A site that mixes exposed tyrosines and methionines with an acidic side chain and loops of bare backbone poses a double problem: a binder has to cover the greasy surfaces while satisfying the polar groups from which it strips water. Here the site belonged to a C40 family peptidase from Nocardia vinacea, and the binder was a nanobody.

Target sequence: MFRAGIAYLSGVLGIKPPASPPVPAVVPERTHGAVAVDAARGKVGTGYSMGATGPDAFDCSGLVQWSYKQAGVKVPRTSYEQLSAGTPVARDELEPGDVVAFYGGDHSALYAGDDKVIHASTYGTGVIMSPMSSMPYAGARRY

Starting nanobody: EVQLVESGGGLVQAGGSLRLSCVASGITIRNHRTAWYRQPPGNERDWVATIFGDRTNYADSVKGRFTVSRDNAKNTLYLQMNSLEPEDTATYYCWDQGSQIWGQGTLVTVSS

A model of the two together, with the target as the first chain:
Amino acid sequence: MFRAGIAYLSGVLGIKPPASPPVPAVVPERTHGAVAVDAARGKVGTGYSMGATGPDAFDCSGLVQWSYKQAGVKVPRTSYEQLSAGTPVARDELEPGDVVAFYGGDHSALYAGDDKVIHASTYGTGVIMSPMSSMPYAGARRY
Amino acid sequence: EVQLVESGGGLVQAGGSLRLSCVASGITIRNHRTAWYRQPPGNERDWVATIFGDRTNYADSVKGRFTVSRDNAKNTLYLQMNSLEPEDTATYYCWDQGSQIWGQGTLVTVSS
């Protein structure tokens, strides 16, 4: 009985083995959102400043924009514009990196999974992870 | 220590007006996203209005009737409530996003 994965029976049968699918490039493919939220996670603890777009301080939409810049994706500057661009996403279909808006669109954040977001909150608090239930939901977009 | 103290609640007839105040200490409200919430009897706490910098936003149920404002010199948040309806009956709370501190609440009762 042959083990399916062990020997590729090509040598036993005298048949040149079929070309294997290429080994993935060094790193598995990641979505833009996964890249963005990982970048934002690395900024937890960074300070808040209105108008700031990183890397040393952020406002809410500045963190979102900066995070997507690390993925090579352009995202609008303001939270209202961020809620108006991209592709609409239903709340029950959120994926890490989706841009989530709160307070009628006045605040934006990156979905981090498990009903949590990463966001630049306010002065003195800075970039933190918060439960989505702590803020009034206003919609989501995928870029 | 952060404190938020609401006042101005009371009994009012439908169609009437009230102005709520929230005096803050331990934070500078100009630099913070601050909000009004309300908890109707037997229900969950609902977002009403938010102010941050020069921007304001409102729940759909209160747009055009309620106005949130701030007096930076007094470190005080206001909620002007006009055209009140019985459904506006609730305990109104002031909340600061950054500190996640709630006030003690002020009761508003709107009679028909």
């Amino acid at each position: 009985m042959f083990r399916a994965g062990i020997a590729y029976l090509s040598g036993v049968l005298g048949i040149k083995p079929p070309a294997s699918p290429p080994v993935p490039a060094v790193v598995p493919e990641r979505t833009h959102g996964a890249v963005a939220v990982d970048a934002a996670r690395g900024k937890v603890g960074t300070g808040y400043s209105m108008g700031a777009t990183g890397p040393d301080a952020f406002d809410c939409s500045g963190l979102v924009q900066w995070s997507y810049k690390q993925a090579g994706v352009k995202v609008p500057r303001t939270s209202y514009e961020q809620l108006s661009a991209g592709t609409p996403v239903a709340r029950d279909e959120l994926e890490p990196g989706d841009v989530v808006a709160f307070y009628g669109g006045d605040h934006s954040a990156l979905y981090a999974g498990d009903d949590k977001v990463i966001h630049a909150s306010t002065y003195g608090t800075g970039v933190i992870m918060s439960p989505m239930s702590s803020m009034p939901y206003a919609g989501a977009r995928r870029y | 220590e952060v404190q938020l103290v609401e006042s101005g609640g009371g009994l009012v007839q439908a169609g009437g007006s009230l102005r709520l105040s929230c005096v803050a200490s331990g934070i500078t409200i100009r630099n913070h996203r601050t909000a009004w919430y309300r908890q109707p009897p037997g229900n969950e706490r609902d977002w009403v209005a938010t102010i941050f910098g020069d921007r304001t936003n409102y729940a759909d149920s209160v747009k055009g009737r309620f106005t949130v404002s701030r007096d930076n010199a007094k470190n005080t948040l206001y909620l002007q409530m006009n055209s009140l309806e019985p459904e506006d009956t609730a305990t109104y709370y002031c909340w600061d996003q950054g500190s996640q501190i709630w006030g003690q609440g002020t009761l508003v009762t709107v009679s028909s």

Residues were numbered sequentially along each chain, without an antibody scheme. Each step made one or two swaps in the incumbent, the best design so far. All structures and binding effects were computed, and only experiments could confirm them.

## Step 1: R33T

In the model, R33T rendered the binder less sticky toward the target. In CDR1, R33 had packed against target Y103, D106 and H107, forming a salt bridge with D106 and hydrogen bonds to its backbone and to H107. The variant had no reliable pose, probably because threonine lacked arginine's reach and charge.

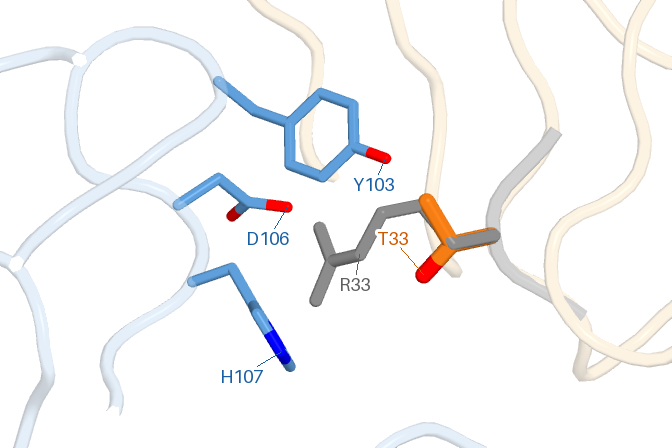
R33T laid onto the earlier pose near target Y103, D106 and H107, with the old side chain gray, the new one orange and target residues blue. In every panel, a dashed line is a polar contact in that particular model; only those that persist from model to model count as bonds in the text.

## Step 2: N31F+N57M

The N31F+N57M variant was expected to bind more weakly than the incumbent. N31 in CDR1 had rested against target Y123 and made a backbone hydrogen bond to T122, while N57 in CDR2 had hydrogen-bonded to target Y80 and the Y103 backbone. Two amides became hydrophobic groups at once, and the resulting complex was uncertain, so neither swap could be blamed alone.

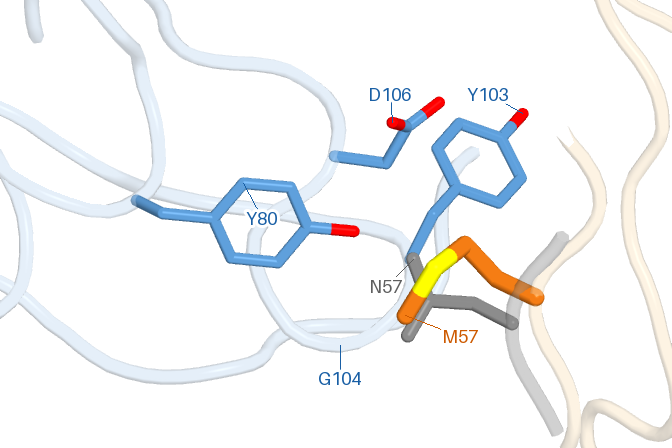
N57M near target Y80, Y103, G104 and D106.

## Step 3: H32N+R55Y

Applied to this binder, H32N+R55Y was predicted to be detrimental to binding. H32 in CDR1 had only grazed target T122 and Y123, whereas R55 in CDR2 had formed a salt bridge with target D106. Losing that charge was a plausible cause, although the swaps came together and gave no trustworthy pose.

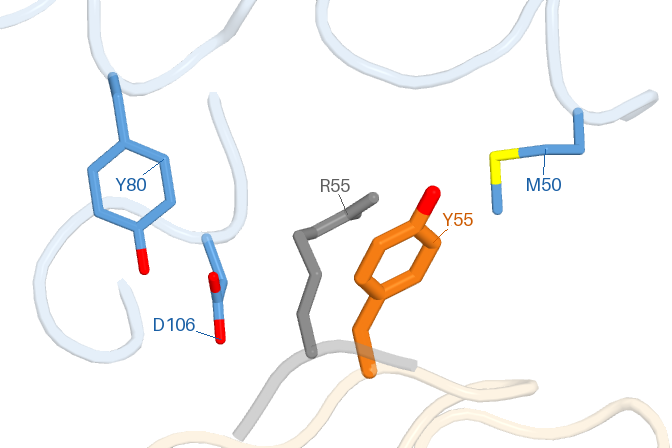
R55Y near target M50, Y80 and D106.

## Step 4: N57W

Relative to the incumbent, N57W seemed to disfavor complex formation in the model, which left the binder's placement unresolved. A bulky indole presumably could not reproduce the small amide's hydrogen bonds to target Y80 and the Y103 backbone. The starting design remained the incumbent.

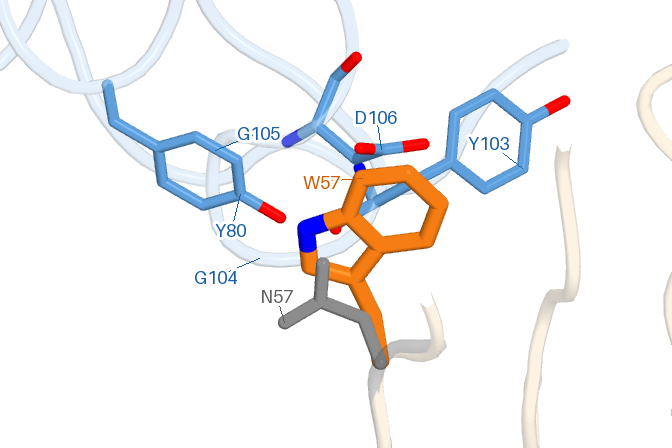
N57W laid onto the earlier pose near target Y80 and Y103.

## Step 5: Q97A+Q100E

Q97A+Q100E, both in CDR3, rendered the modelled binder stickier. Q97 had leaned on target Y103; A97 instead made a backbone hydrogen bond to target T125. Q100 had lacked a steady partner, and E100 only brushed target I128 and S130.

Elsewhere, binder R33 gained a backbone hydrogen bond to target T122, while target Y103 lost its backbone bond with binder N57 and its packing with binder W95. The loop may have settled differently, but neither swap was isolated. Both were carried forward.

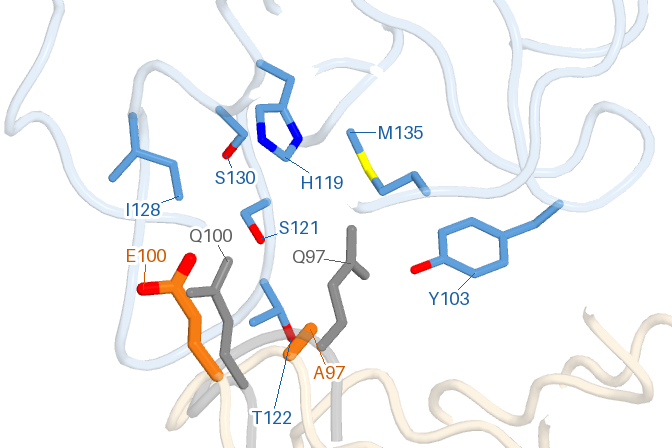
Q97A+Q100E near target Y103, T122, I128 and S130.

## Step 6: N31Y+G98S

The N31Y+G98S variant was expected to bind far more weakly than the incumbent. Binder N31 had lain against target Y123, and N31 and CDR3's G98 had made backbone hydrogen bonds to target T122 and T125, respectively. No dependable complex emerged; either larger side chain might have disturbed this close approach.

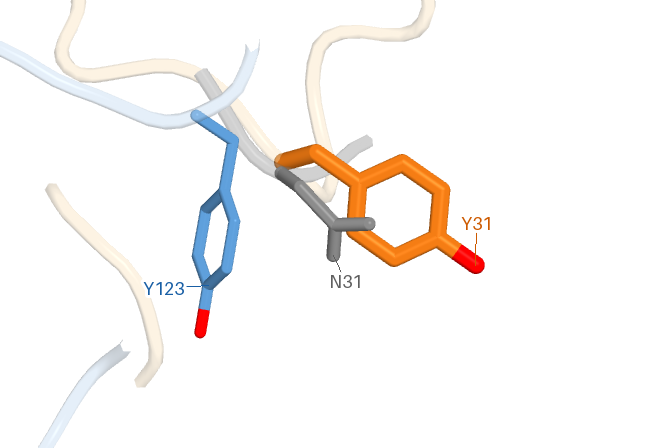
N31Y beside target Y123.

## Step 7: F52Y

F52Y was predicted to be highly detrimental to binding. In CDR2, F52 had packed against target Y48, M50 and T122. Tyrosine added only a hydroxyl, yet the variant could not be placed with confidence, suggesting little room for extra bulk or a buried polar group.

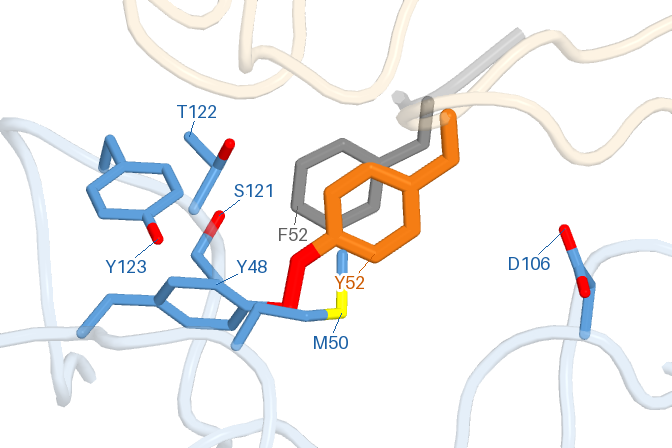
F52Y near target Y48, M50 and T122.

## Step 8: N31F+R33Q

Relative to the incumbent, N31F+R33Q strongly disfavored the computed complex, leaving no convincing pose. Binder N31 had contacted target T122 and Y123, and binder R33 had engaged target Y103, D106, H107 and T122. Neutral glutamine could not keep the salt bridge, a likely cost, though N31F may have contributed.

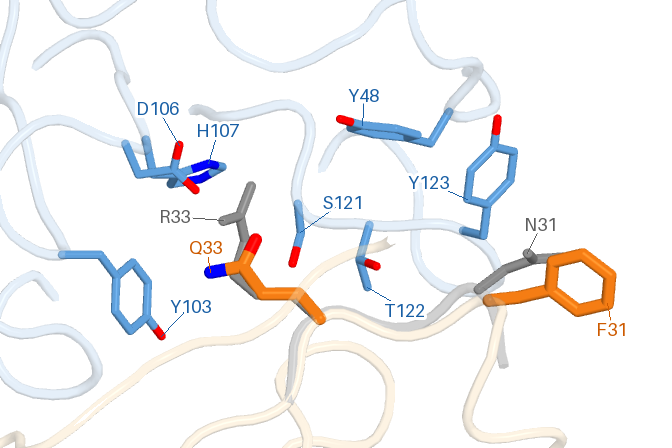
N31F+R33Q laid onto the earlier pose near target Y103, D106, H107 and Y123.

## Step 9: R33N+E100G

In the model, R33N+E100G made the binder much less sticky, with no settled position on the target. Binder E100 had been marginal at the interface, so losing R33's salt bridge to target D106 seemed the likelier cause. Glycine might also have loosened CDR3.

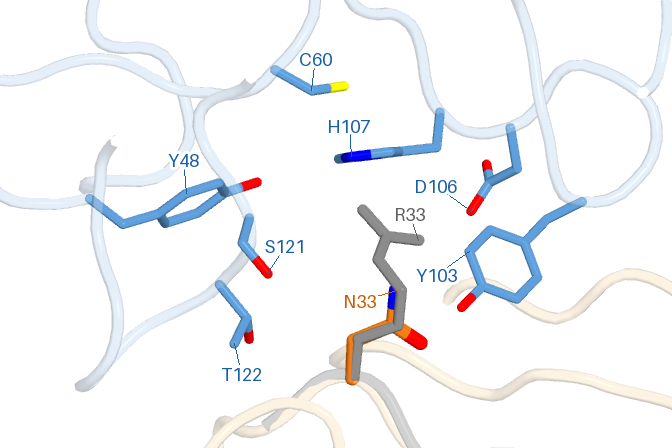
R33N laid onto the earlier pose near target Y103, D106 and H107.

## Step 10: F52A

The F52A variant was expected to bind far more strongly than the incumbent, and replaced it. The ring's packing against target Y48, M50 and T122 disappeared, and A52 merely skimmed target D106. However, binder H32 now packed against target Y123, binder R33 regained its hydrogen bond to the target D106 backbone, and binder R55 added packing against D106.

Hydrogen bonds from binder R33 and G98 to target H107 and T125, respectively, were lost, as was binder W47's contact with target G104. Taken with F52Y, the result suggested that a ring here kept neighboring residues from seating well.

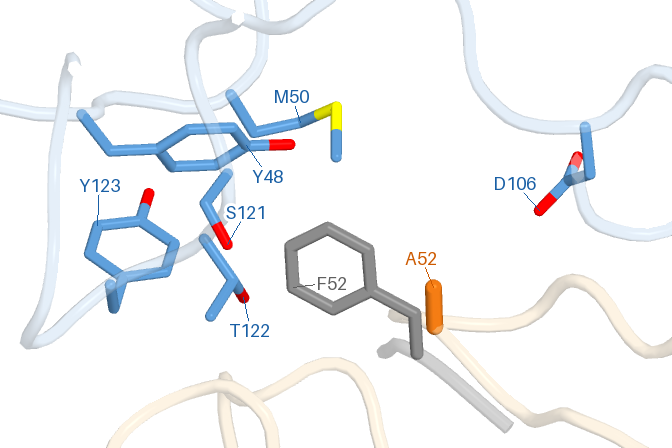
F52A near target Y48, M50, D106 and T122.

## Step 11: N31G+E100Q

Applied to the new incumbent, N31G+E100Q was predicted to be very harmful to binding. Binder N31 had packed against target Y123, and E100 by now against target T125. G31 only grazed target T122 and Y123, and Q100 scarcely reached target I128. Either loss of packing could have mattered.

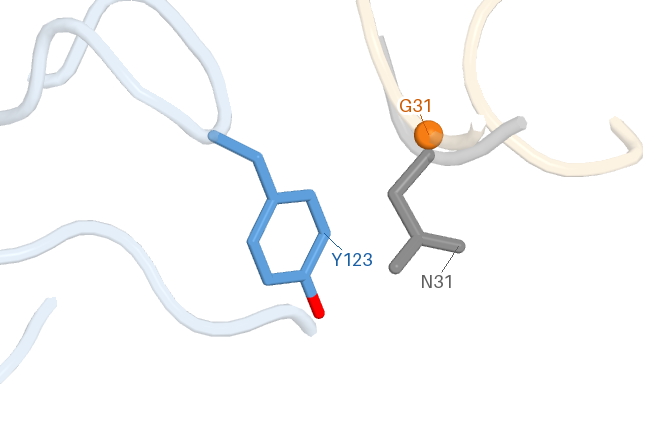
N31G beside target Y123.

## Step 12: R55T

R55T seemed to disfavor the modelled complex sharply. Arginine had supplied both packing and a salt bridge to target D106, and short, neutral threonine yielded no credible pose. This single swap supported the suspicion from step 3 that a long, positive side chain mattered here.

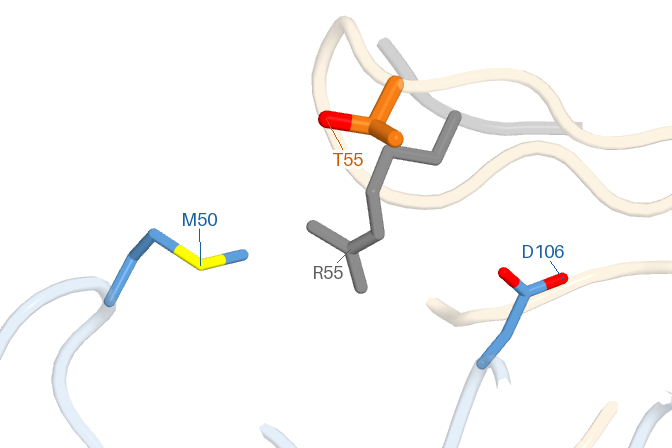
R55T near target M50 and D106.

## Step 13: G98L

G98L rendered the binder far less sticky in the prediction. Binder G98 had lightly touched the target loop from T122 to T125, and the variant's placement was uncertain. Such faint contacts did not explain the loss; perhaps leucine crowded the loop or could not adopt glycine's backbone angles.

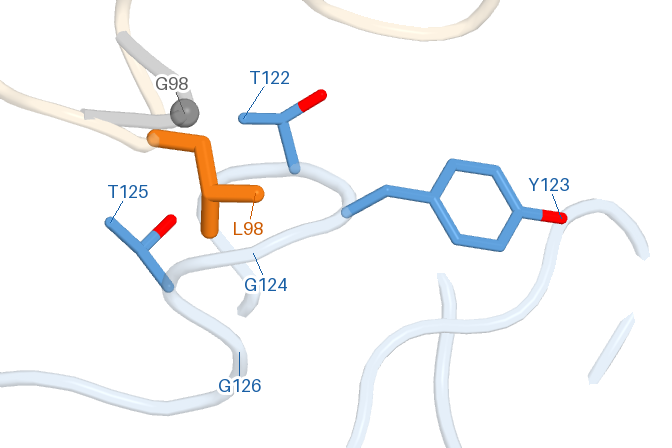
G98L laid onto the earlier pose near target T122 through G126.

## Step 14: E100W

The E100W variant was expected to show much weaker binding than the incumbent. Glutamate had rested against target T125, whereas tryptophan gave no reliable arrangement. The large, rigid ring may have fitted poorly, or the lost charge may have mattered.

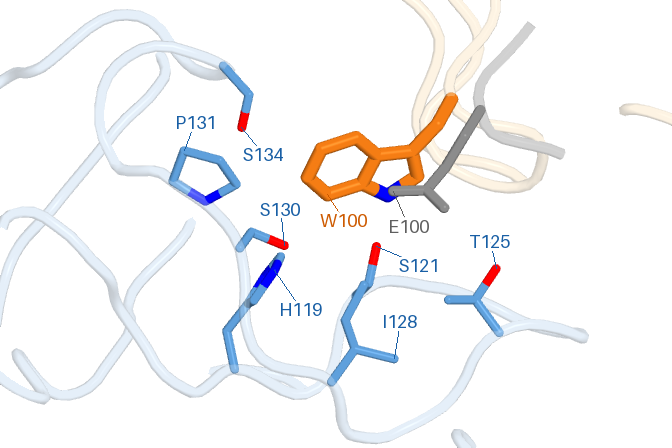
E100W near target T125, I128 and S130.

## Step 15: R33L

R33L was predicted to be severely detrimental to binding. R33 had packed against target Y103, H107 and T122 while holding target D106 by a salt bridge and a hydrogen bond to its backbone. Leucine produced no well-defined complex, suggesting that hydrophobic bulk could not replace the charged tip.

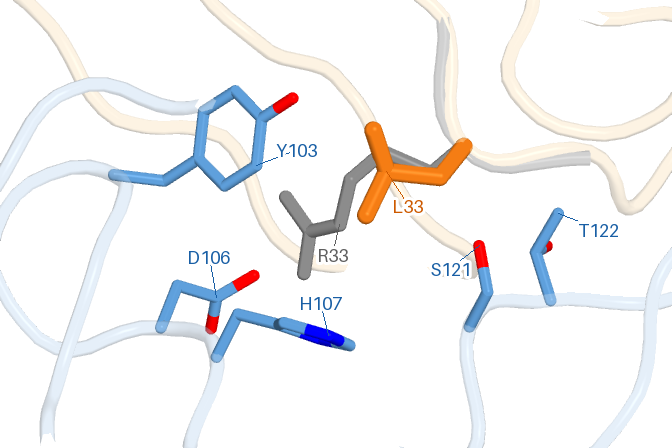
R33L laid onto the earlier pose near target Y103, D106, H107 and T122.

## Step 16: A97H

Relative to the incumbent, A97H seemed to favor complex formation in the model, and it was kept. Alanine had made only glancing contact with target S121, T122 and T125. Histidine hydrogen-bonded to target Y103 and packed against it and M135. Target Y103 also gained packing from binder A35 and a hydrogen bond from binder framework residue Y37. A compact polar ring probably suited this tyrosine by offering both a flat surface and a bonding partner.

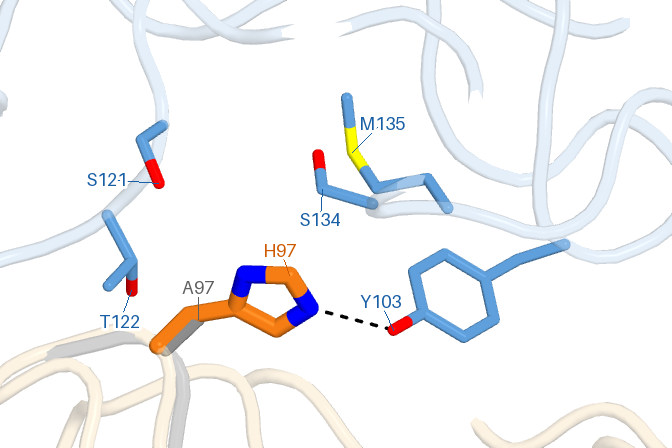
A97H near target Y103, S121, T122 and M135.

## Step 17: E100D

E100D left the modelled binder much less sticky. Glutamate had packed against target T125; aspartate, with the same charge but one methylene fewer, gave no secure pose. Charge alone therefore seemed insufficient, and alongside E100W this pointed to a need for suitable length and shape.

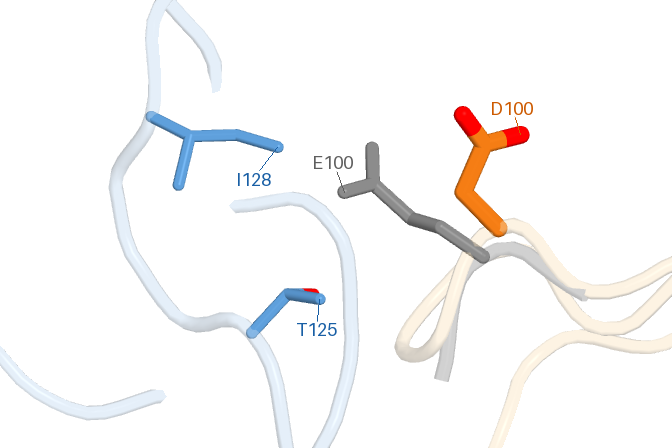
E100D laid onto the earlier pose near target T125 and I128.

## What the predictions favored

The best design came from step 16. It differed from the start by F52A+Q97H+Q100E, had a confidently modelled interface and was predicted to bind far better.

Final nanobody: EVQLVESGGGLVQAGGSLRLSCVASGITIRNHRTAWYRQPPGNERDWVATIAGDRTNYADSVKGRFTVSRDNAKNTLYLQMNSLEPEDTATYYCWDHGSEIWGQGTLVTVSS

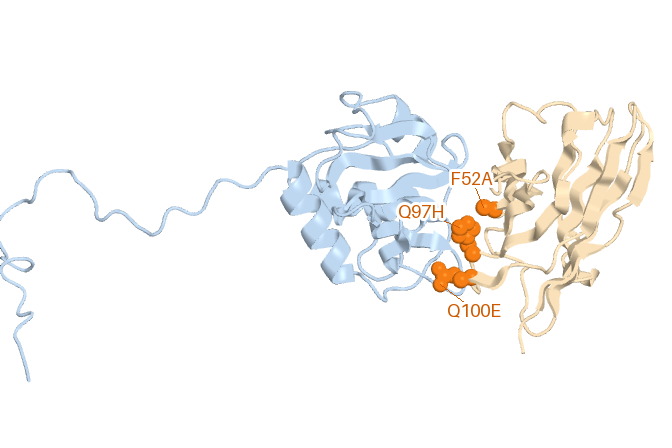
The whole final complex, with the target pale blue, the binder pale orange and side chains that differ from the start as orange spheres.

The predictions favored a binder organized around target D106 and Y103. The aspartate called for long, positive side chains at binder R33 and R55. The tyrosine was best served by packing from binder R33, A35, W47, T50 and H97, with hydrogen bonds from Y37 and H97. A small amide at binder N57 linked that tyrosine's backbone with target Y80.

Around this core, the models preferred binder N31 and H32 against target Y123, glutamate at binder position 100 against target T125, and small residues at binder positions 52 and 98. They argued against neutralizing either arginine, putting bulky groups at 52, 57 or 98, and shortening or greatly enlarging E100.